# Notebook: a nanobody against a DUF3757 domain-containing protein

The target is a DUF3757 domain-containing protein from *Rouxiella aceris*, and the binder is a nanobody. Residues are numbered sequentially along each chain shown.

Target sequence: MNKTTSFILLTVLLSPAVWAASCPSVTSVQKGCDEGDCKKISFEDENGKWAGSQSGLISRDINHFLQATRVKMYGGEGINCTYKTQGDGRVNISFLGKEDKLYSFKLSDKWLDQQDDIAICTATSHTHCSFEPKIAE

Starting design: QVQLVESGGGLVQPGGSLRLSCVDSRSISINDFMNWYRQAPGKERELVAALDGLGRTYYADSVKGRFTISRDNAKNTVYLQMRDLKPEDTAVYYCNLRSLVEPYDDPWGQGTQVTVSS

Computed backbone of the complex, before any changes:
Amino acid sequence: MNKTTSFILLTVLLSPAVWAASCPSVTSVQKGCDEGDCKKISFEDENGKWAGSQSGLISRDINHFLQATRVKMYGGEGINCTYKTQGDGRVNISFLGKEDKLYSFKLSDKWLDQQDDIAICTATSHTHCSFEPKIAE
Amino acid sequence: QVQLVESGGGLVQPGGSLRLSCVDSRSISINDFMNWYRQAPGKERELVAALDGLGRTYYADSVKGRFTISRDNAKNTVYLQMRDLKPEDTAVYYCNLRSLVEPYDDPWGQGTQVTVSS
Repeated sequence: MNKTTSFILLTVLLSPAVWAASCPSVTSVQKGCDEGDCKKISFEDENGKWAGSQSGLISRDINHFLQATRVKMYGGEGINCTYKTQGDGRVNISFLGKEDKLYSFKLSDKWLDQQDDIAICTATSHTHCSFEPKIAE
Repeated sequence: QVQLVESGGGLVQPGGSLRLSCVDSRSISINDFMNWYRQAPGKERELVAALDGLGRTYYADSVKGRFTISRDNAKNTVYLQMRDLKPEDTAVYYCNLRSLVEPYDDPWGQGTQVTVSS
């Protein structure tokens, strides 16, 4: 019995270091619901801590990602991710990160500047609106 | 519409204490950042302290260990407790709410004067 084990060493072309975060998946957000009615949401992923809440009709059934928003603030920047739930319900969760520090963000070219301190990225996929967190200096 | 009202400023001797208050007309949301800024004559406005959505705090190096930002959700009030005040702390102090959900609504208070002089 001839077993030719061809180890095709797939040479993974190392792209330029692409360290990209994105808004969390619906599943991650849903798992972050509080024990009650999911009015408050918090969780941690590979990029750090996230926290937020629902407005409008409160539902544990989170439907889909709507958009990401970057807001400039004195001393740093913030990222908020918006999801649709039921009826007029919305989830808004904000990136809090891994460190007790302020962040800035390098945004992918999918983001559109609205004003000097606001950028928006609208997509059906939460991964479309990618960004790179950096500790603000 | 958010309205911010600062209070608690005044004249104090070096080494003294003051507590500034900033009353928000609506409930403070987890996605809101409450900030204290100050501006001395002839200087740019500078961040002094901030309180994020998890209740984490941020301080300028010049005030670390002397100033404490805190929140009382029942009163919709953010405080800046200032201790060991120095002449270089003399400024108009402003509170500001920055919302990640409604970022175009960026309210500021009118400011409260703090004067530290012997």

The site on the target is mostly strand surface. It mixes greasy residues (Val71, Met73, Leu96, Ile118) with polar ones (Ser53, Asn80, Asn92, Ser94). Lys49 lies in a strand at the site, and a nearby loop carries Lys98, Glu99, Asp100, Lys101 and Leu102. The binder reaches this surface with all three CDRs and a few framework residues.

Nothing here has been tested in a lab: structures and outcomes alike are computed, each effect being called from how a structure prediction model rates the interface. Each trial is compared with the parent, the best design so far.

## Trial 1: L54V

L54V, in CDR2, is predicted to strengthen binding, and it becomes part of the parent. Leu54 packs against the target's Lys49 and Leu96, while the shorter Val54 keeps only Leu96. Elsewhere, the binder's Arg98 loses its H-bond to the backbone of target Lys72. On paper these are losses, so the contacts do not explain the gain.

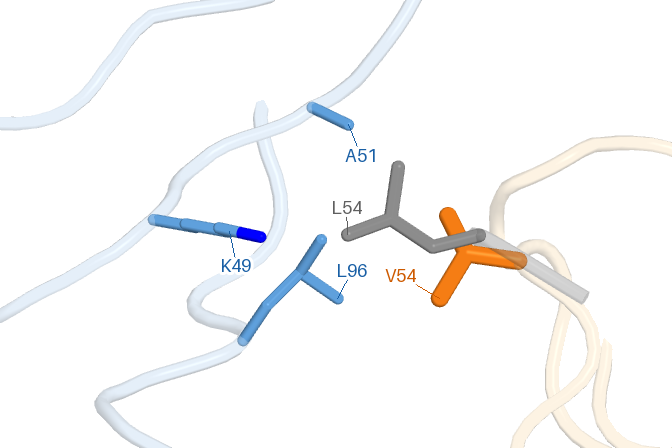
Close-up of L54V near target residues Lys49, Ala51 and Leu96, with the old side chain gray, the new one orange and the target blue. The close-ups each come from a single predicted structure, whose polar contacts are dashed; only those that persist from model to model count as bonds in the text.

## Trial 2: I30Q + Y59H

This pair, one swap in CDR1 and one in CDR2, outperforms the parent in silico, and both swaps are carried forward. Ile30 packs on the target's Ala51 and Gly52. Gln30 keeps those contacts, adds Lys40, and forms H-bonds to the backbone of Ile41 and Gly52. Position 59 has no steady target contact before or after.

The binder's Asn31 also gains an H-bond to the backbone of Asn92, Phe33 reaches Leu96, and Val54 now packs on Lys49. Arg56 gives up packing on Leu96 and Asp100, and Arg98 gives up Val71. A polar amide can hydrogen-bond where isoleucine's side chain cannot, which probably helps, though the two swaps are not separated.

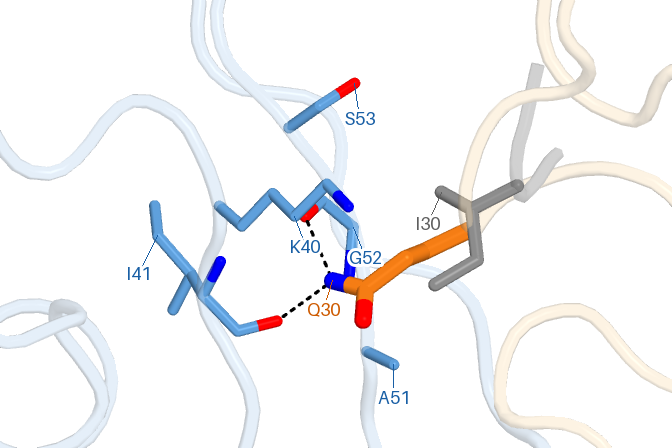
Close-up of I30Q with target residues Lys40, Ile41, Ala51, Gly52 and Ser53.

## Trial 3: F33L

F33L, in CDR1, brings a large predicted loss, so the parent stands. Phe33 packs on the target's Met73 and Leu96. With Leu33 the model settles on no reliable placement, so its new contacts cannot be read. Leucine is still greasy but smaller and without a ring, and in this parent that may leave the spot underfilled.

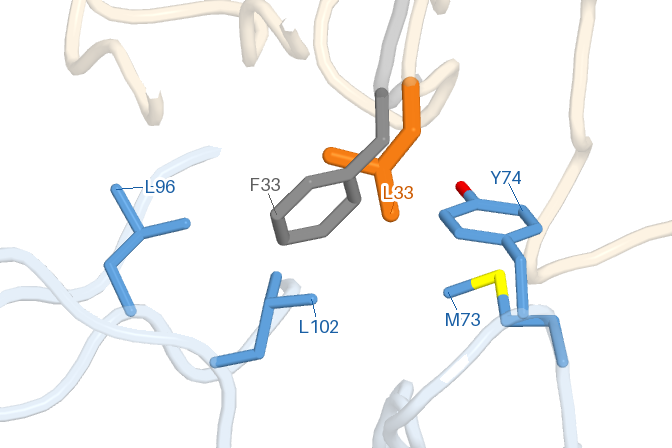
Close-up of F33L with target residues Met73, Tyr74, Leu96 and Leu102.

## Trial 4: F33L + D106N

Adding a CDR3 swap to F33L also gives a design that falls far below the parent in silico, and neither swap is kept. Leu33 is placed this time, packing on target Met73 but no longer on Leu96. Position 106 has no steady target contact as Asp or as Asn.

The binder's Gln30 loses its H-bond to the backbone of Ile41 and its packing on Ala51, and Val54 loses Lys49. Arg98 regains Val71. The smaller side chain at 33 is again a plausible contributor, but this pair alone cannot assign the blame.

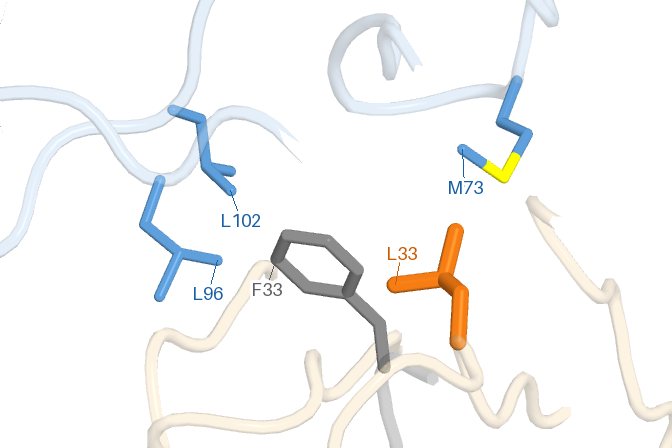
Close-up of F33L, from the pair with D106N, with target residues Met73, Leu96 and Leu102.

## Trial 5: Q30I + V54L

Together, these swaps in CDR1 and CDR2 are predicted to weaken binding greatly, and the parent is unchanged. Gln30 had packed on the target's Lys40, Ala51 and Gly52 and made H-bonds to the backbone of Ile41 and Gly52. Ile30 only grazes Ala51 and Gly52. Leu54 holds Leu96 but drops Lys49.

Around them, Asn31 loses its H-bond to the backbone of Asn92, Phe33 loses Leu96 and Arg56 loses Lys49. Arg98 gains Val71 and an H-bond to the backbone of Asp116. Losing the amide's H-bonds fits the result, but the effect of V54L is not isolated.

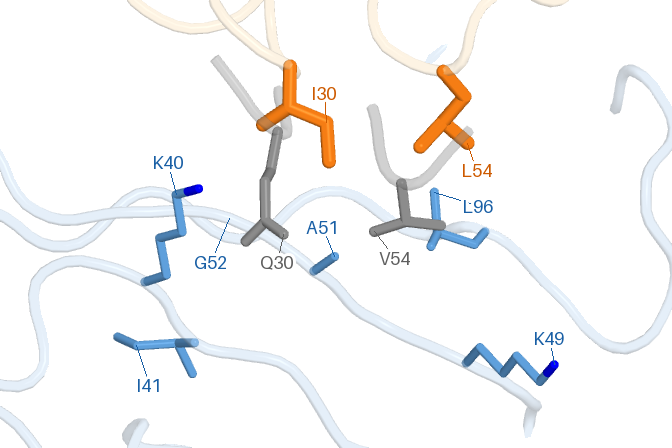
Close-up of Q30I + V54L with target residues Lys40, Ile41, Lys49, Ala51, Gly52 and Leu96.

## Trial 6: R98M

R98M, in CDR3, produces a large predicted loss and is set aside. Arg98 packs on the target's Met73 and makes an H-bond to the backbone of Lys72. The model finds no dependable pose for the variant. Methionine can offer greasy contact but no side-chain hydrogen to donate, so the missing H-bond is a likely part of the cost.

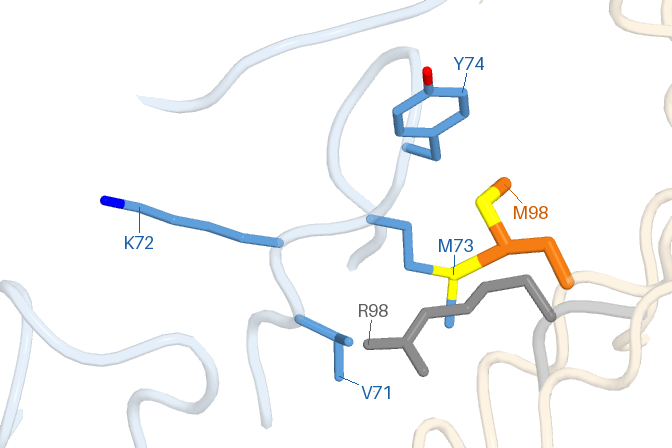
Close-up of R98M with target residues Val71, Lys72, Met73 and Tyr74.

## Trial 7: F33Y

F33Y underperforms the parent in silico, plainly but not drastically, and is not kept. Tyr33 stays on target Met73 but loses Leu96. Nearby, Val54 and Arg56 both come off Lys49, and Arg56 also stops packing on Glu99. In exchange, Arg56 gains an H-bond to the backbone of Glu99 and a salt bridge with Asp100.

Tyrosine keeps the ring but adds a polar hydroxyl, which may suit this greasy contact less well.

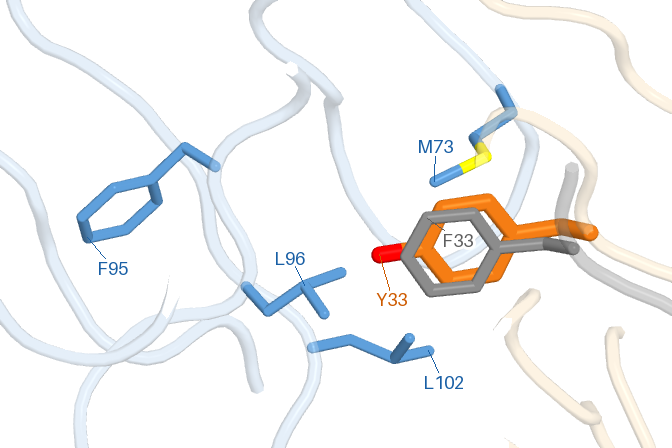
Close-up of F33Y with target residues Met73, Phe95, Leu96 and Leu102.

## Trial 8: N31T + R56Q

This CDR1 and CDR2 pair is predicted to weaken binding by a wide margin, and the parent stays. Asn31 makes H-bonds to the target's Ser53, Asn80 and Ser94 and to the backbone of Asn92, on which it also packs. Arg56 packs on Lys49 and Glu99 and makes H-bonds to the backbone of Leu96 and Gly97.

No trustworthy pose emerges for the variant. Threonine has no amide and glutamine has no positive charge, so either swap could hurt; the trial does not say which does.

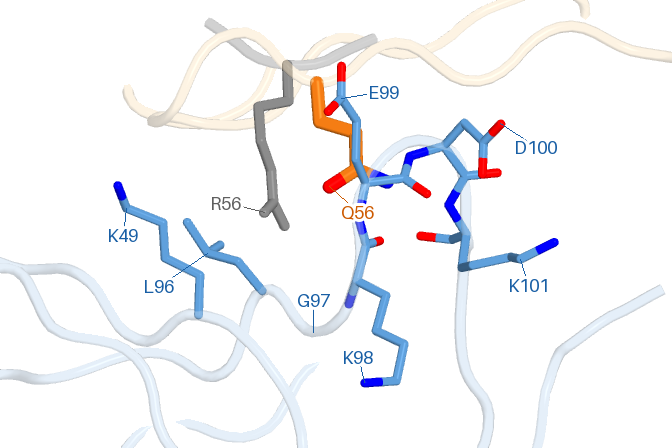
Close-up of R56Q, the variant laid onto the earlier design's pose, with target residues Lys49, Leu96, Gly97, Lys98, Glu99, Asp100 and Lys101.

## Trial 9: S29F + T57N

Swapping one residue in CDR1 and one in CDR2 leads to a large predicted loss, and both are dropped. Ser29 merely grazes target Ser53, and Thr57 merely grazes Asp100. Phe29 and Asn57 have no steady target contact at all.

The larger change is next door: Gln30 loses its H-bonds to the backbone of Ile41 and Gly52, along with its packing on Gly52. Arg56 gains packing on Leu96 and Asp100, and Arg98 on Val71. A bulky aromatic at 29 may disturb Gln30, though T57N is there too.

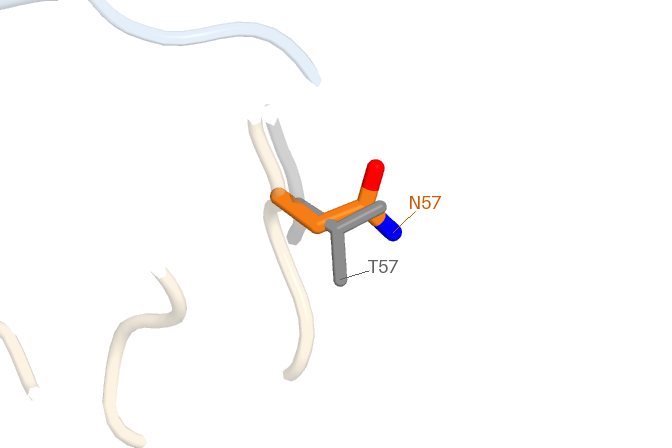
Close-up of T57N, the old binder laid onto the new pose, with no target residue near enough to be drawn.

## Trial 10: D52S + V54A

These two CDR2 swaps fall far short of the parent in silico, which stays as it is. Asp52 packs on the target's Leu96, and Val54 packs on Lys49 and Leu96. The variant has no confident placement. Both new side chains are smaller, so weaker cover over Leu96 is a reasonable guess, with the shares of the two swaps unknown.

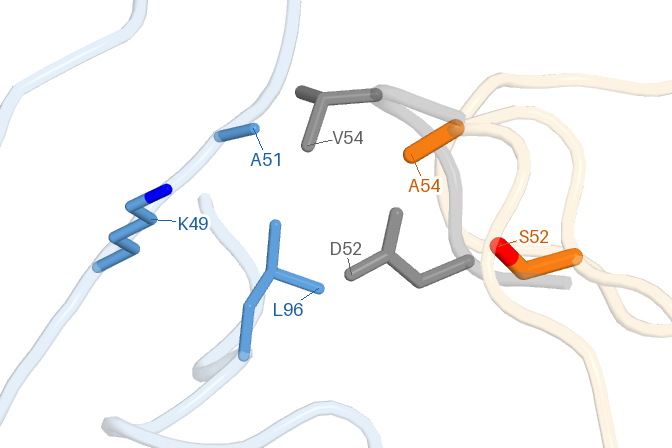
Close-up of D52S + V54A with target residues Lys49, Ala51 and Leu96.

## Trial 11: R56Q + L100S

Here a CDR2 swap and a CDR3 swap bring a large predicted loss, and neither is carried forward. Arg56 has the contacts described in trial 8. Leu100 packs on the target's Val71 and Gly78. Once more the variant's pose is too uncertain to read.

Serine is small and polar, a poor match for a greasy contact, while R56Q removes a charge. The two effects cannot be told apart.

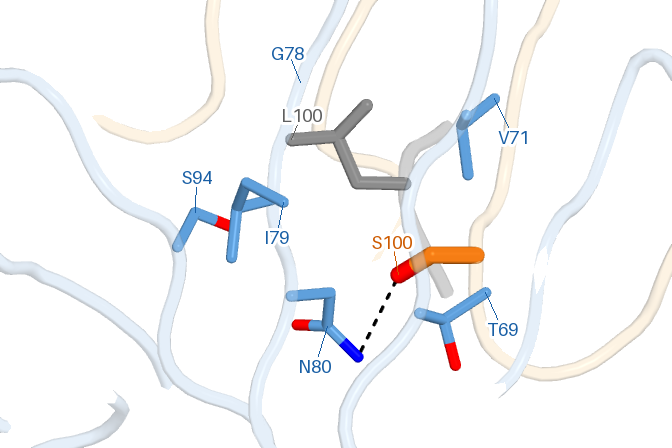
Close-up of L100S with target residues Thr69, Val71, Gly78, Ile79, Asn80 and Ser94.

## Trial 12: N31G

N31G is predicted to weaken binding severely, and the parent holds. With the side chain gone, the H-bonds to target Ser53, Asn80 and Ser94 and to the backbone of Asn92 all vanish, leaving Gly31 in only marginal contact with Met73 and Ser94.

The whole pose shifts. Gln30 loses both of its H-bonds to the target backbone and its packing on Gly52, while Arg98 picks up an H-bond to the backbone of Asp116. As a single swap, this points to the Asn31 side chain as important in the model.

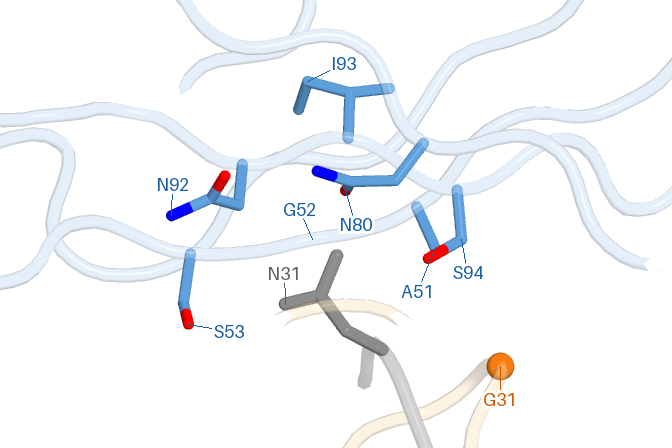
Close-up of N31G with target residues Ala51, Gly52, Ser53, Asn80, Asn92, Ile93 and Ser94.

## Trial 13: Q30I + Y104L

This pairing of CDR1 and CDR3 swaps gives another large predicted loss, and the parent remains. Ile30 still packs on target Ala51 and Gly52 but loses Lys40 and both backbone H-bonds. Leu104 actually touches more than Tyr104 did, adding Gln115 and Asp116 to Ile118.

Elsewhere, Asn31 loses its H-bond to the backbone of Asn92, Phe33 loses Leu96 and Val54 loses Lys49. Arg56 gains Leu96 and Asp100, and Arg98 gains Val71. The lost amide at 30 is the likelier reason, but Y104L is not cleared.

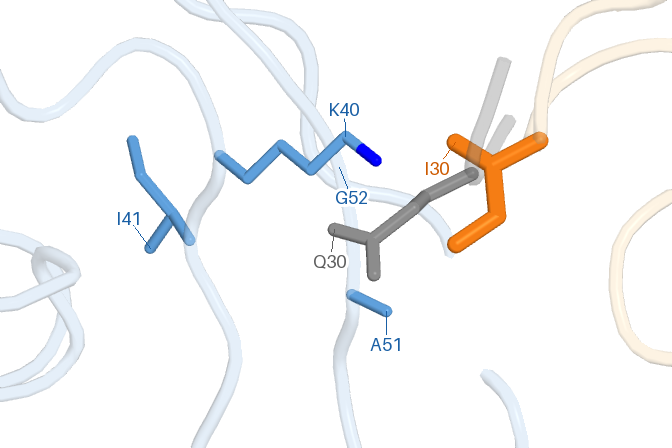
Close-up of Q30I with target residues Lys40, Ile41, Ala51 and Gly52.

## Trial 14: A50M + V54L

This CDR2 pair is predicted to strengthen binding, and both swaps enter the parent. Ala50 has no steady target contact, whereas Met50 packs on the target's Leu102. Leu54 packs on Lys49, Ala51 and Leu96, one residue more than Val54.

The binder's Leu47 also comes to pack on Leu102, and Lys64 forms a salt bridge with Asp100. Phe33 lets go of Met73. Added greasy surface near Leu102 and Leu96 probably helps, with the credit shared between the swaps.

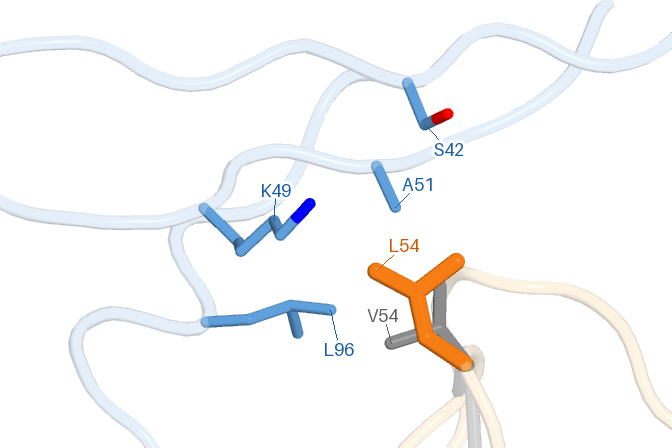
Close-up of V54L with target residues Ser42, Lys49, Ala51 and Leu96.

## Trial 15: F33L

Retried in the new parent, F33L makes next to no predicted difference, and the parent is kept. Phe33 now packs only on target Leu96, and Leu33 packs on Met73 instead. Leu100 gives up Val71 and Gly78 for Ser94, and Tyr104 loses Ile118.

One greasy contact replaces another at 33, which may be why the swap costs so little in this setting.

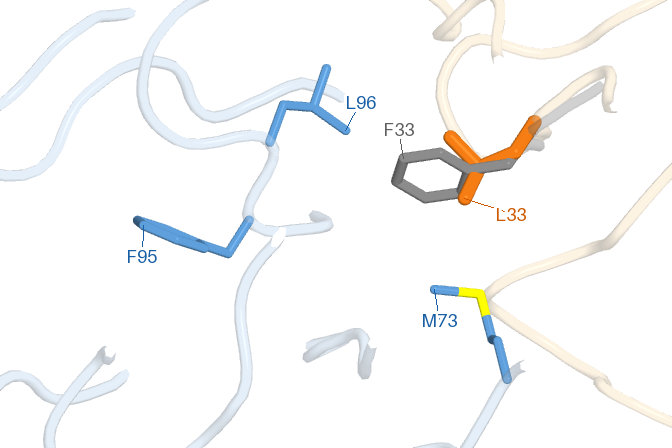
Close-up of F33L in the newer parent with target residues Met73, Phe95 and Leu96.

## Trial 16: F33L + R98M

Combined, these CDR1 and CDR3 swaps give a plain predicted loss, and the parent stays. Leu33 moves from target Leu96 to Met73, as in trial 15. Met98 keeps its packing on Met73 but loses the H-bond to the backbone of Lys72. Leu100 again trades Val71 and Gly78 for Ser94.

Since F33L alone is nearly neutral in this parent, R98M is the likelier source of the loss.

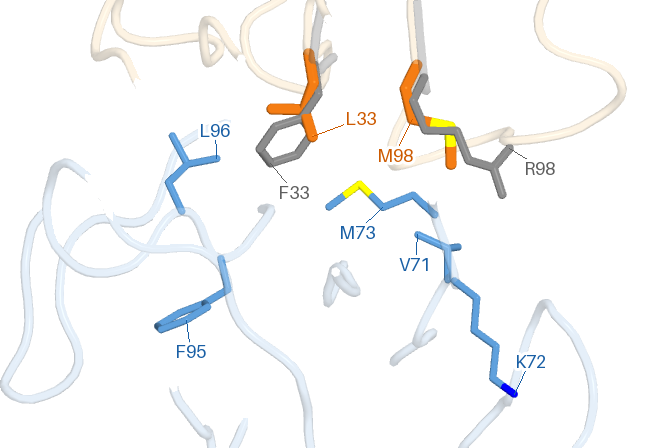
Close-up of F33L + R98M with target residues Val71, Lys72, Met73, Phe95 and Leu96.

## Trial 17: R98M

On its own in this parent, R98M is predicted to weaken binding, by a plain margin, and is not kept. Met98 still packs on target Met73, but the H-bond to the backbone of Lys72 is gone. Tyr37 also loses its H-bond to the backbone of Tyr74, and Tyr58 its packing on Lys101. Greasy contact alone does not seem to replace what arginine offers here.

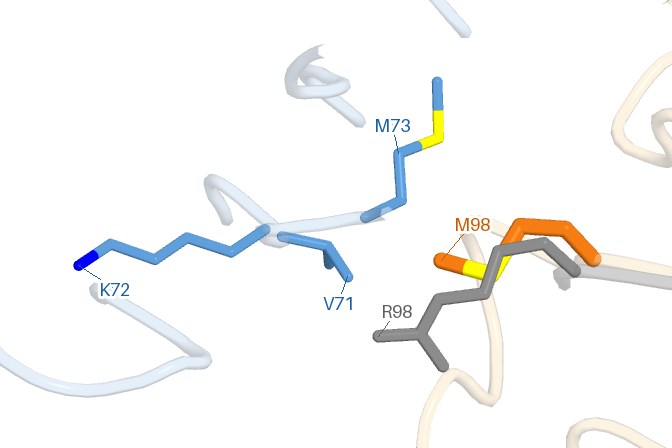
Close-up of R98M in the newer parent with target residues Val71, Lys72 and Met73.

## The final design

The best design is the parent set in trial 14. It differs from the start by I30Q, A50M and Y59H, with position 54 back to leucine. It shows a large predicted gain over the start, and its modelled interface is confident.

Final design: QVQLVESGGGLVQPGGSLRLSCVDSRSISQNDFMNWYRQAPGKERELVAMLDGLGRTYHADSVKGRFTISRDNAKNTVYLQMRDLKPEDTAVYYCNLRSLVEPYDDPWGQGTQVTVSS

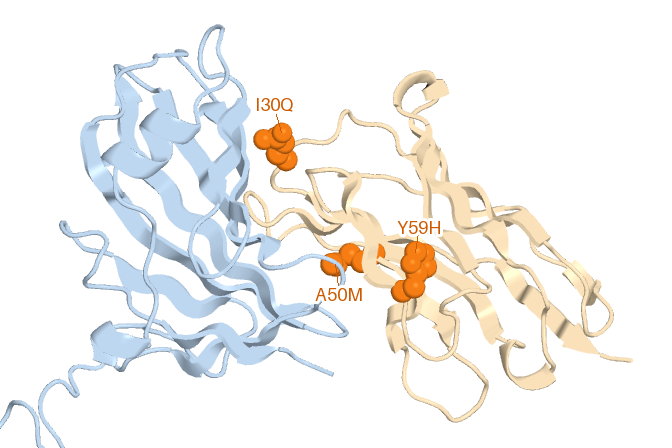
The whole final complex, with the target pale blue, the binder pale orange and the side chains that differ from the start as orange spheres.

## What this target wants from a binder

In CDR1, the predictions favor polar side chains that can hydrogen-bond at positions 30 and 31. Gln30 reaches the backbone of target Ile41 and Gly52, and both returns to isoleucine do badly, though each has a partner swap. Asn31 has the clearer case, because glycine alone is very costly. Position 33 wants a greasy side chain: tyrosine is worse, and leucine is costly in the earlier parent but nearly neutral once Met50 and Leu54 are in place.

In CDR2, greasy side chains at 50 and 54 suit target Leu102 and Leu96. Valine and leucine at 54 each appear in improved designs, so the best choice seems to depend on the surroundings. Asp52 and Arg56 look worth keeping, but they were only ever changed alongside other residues.

In CDR3, arginine at 98 is favored, since methionine is worse in both parents, alone or paired. A greasy Leu100 fits the contact with Val71 and Gly78, though that evidence comes from one paired trial.

The predictions advise against removing side chains that hydrogen-bond to the target's strands, shrinking the greasy contacts over Leu96, or placing a bulky aromatic at 29, with the last two resting on paired swaps.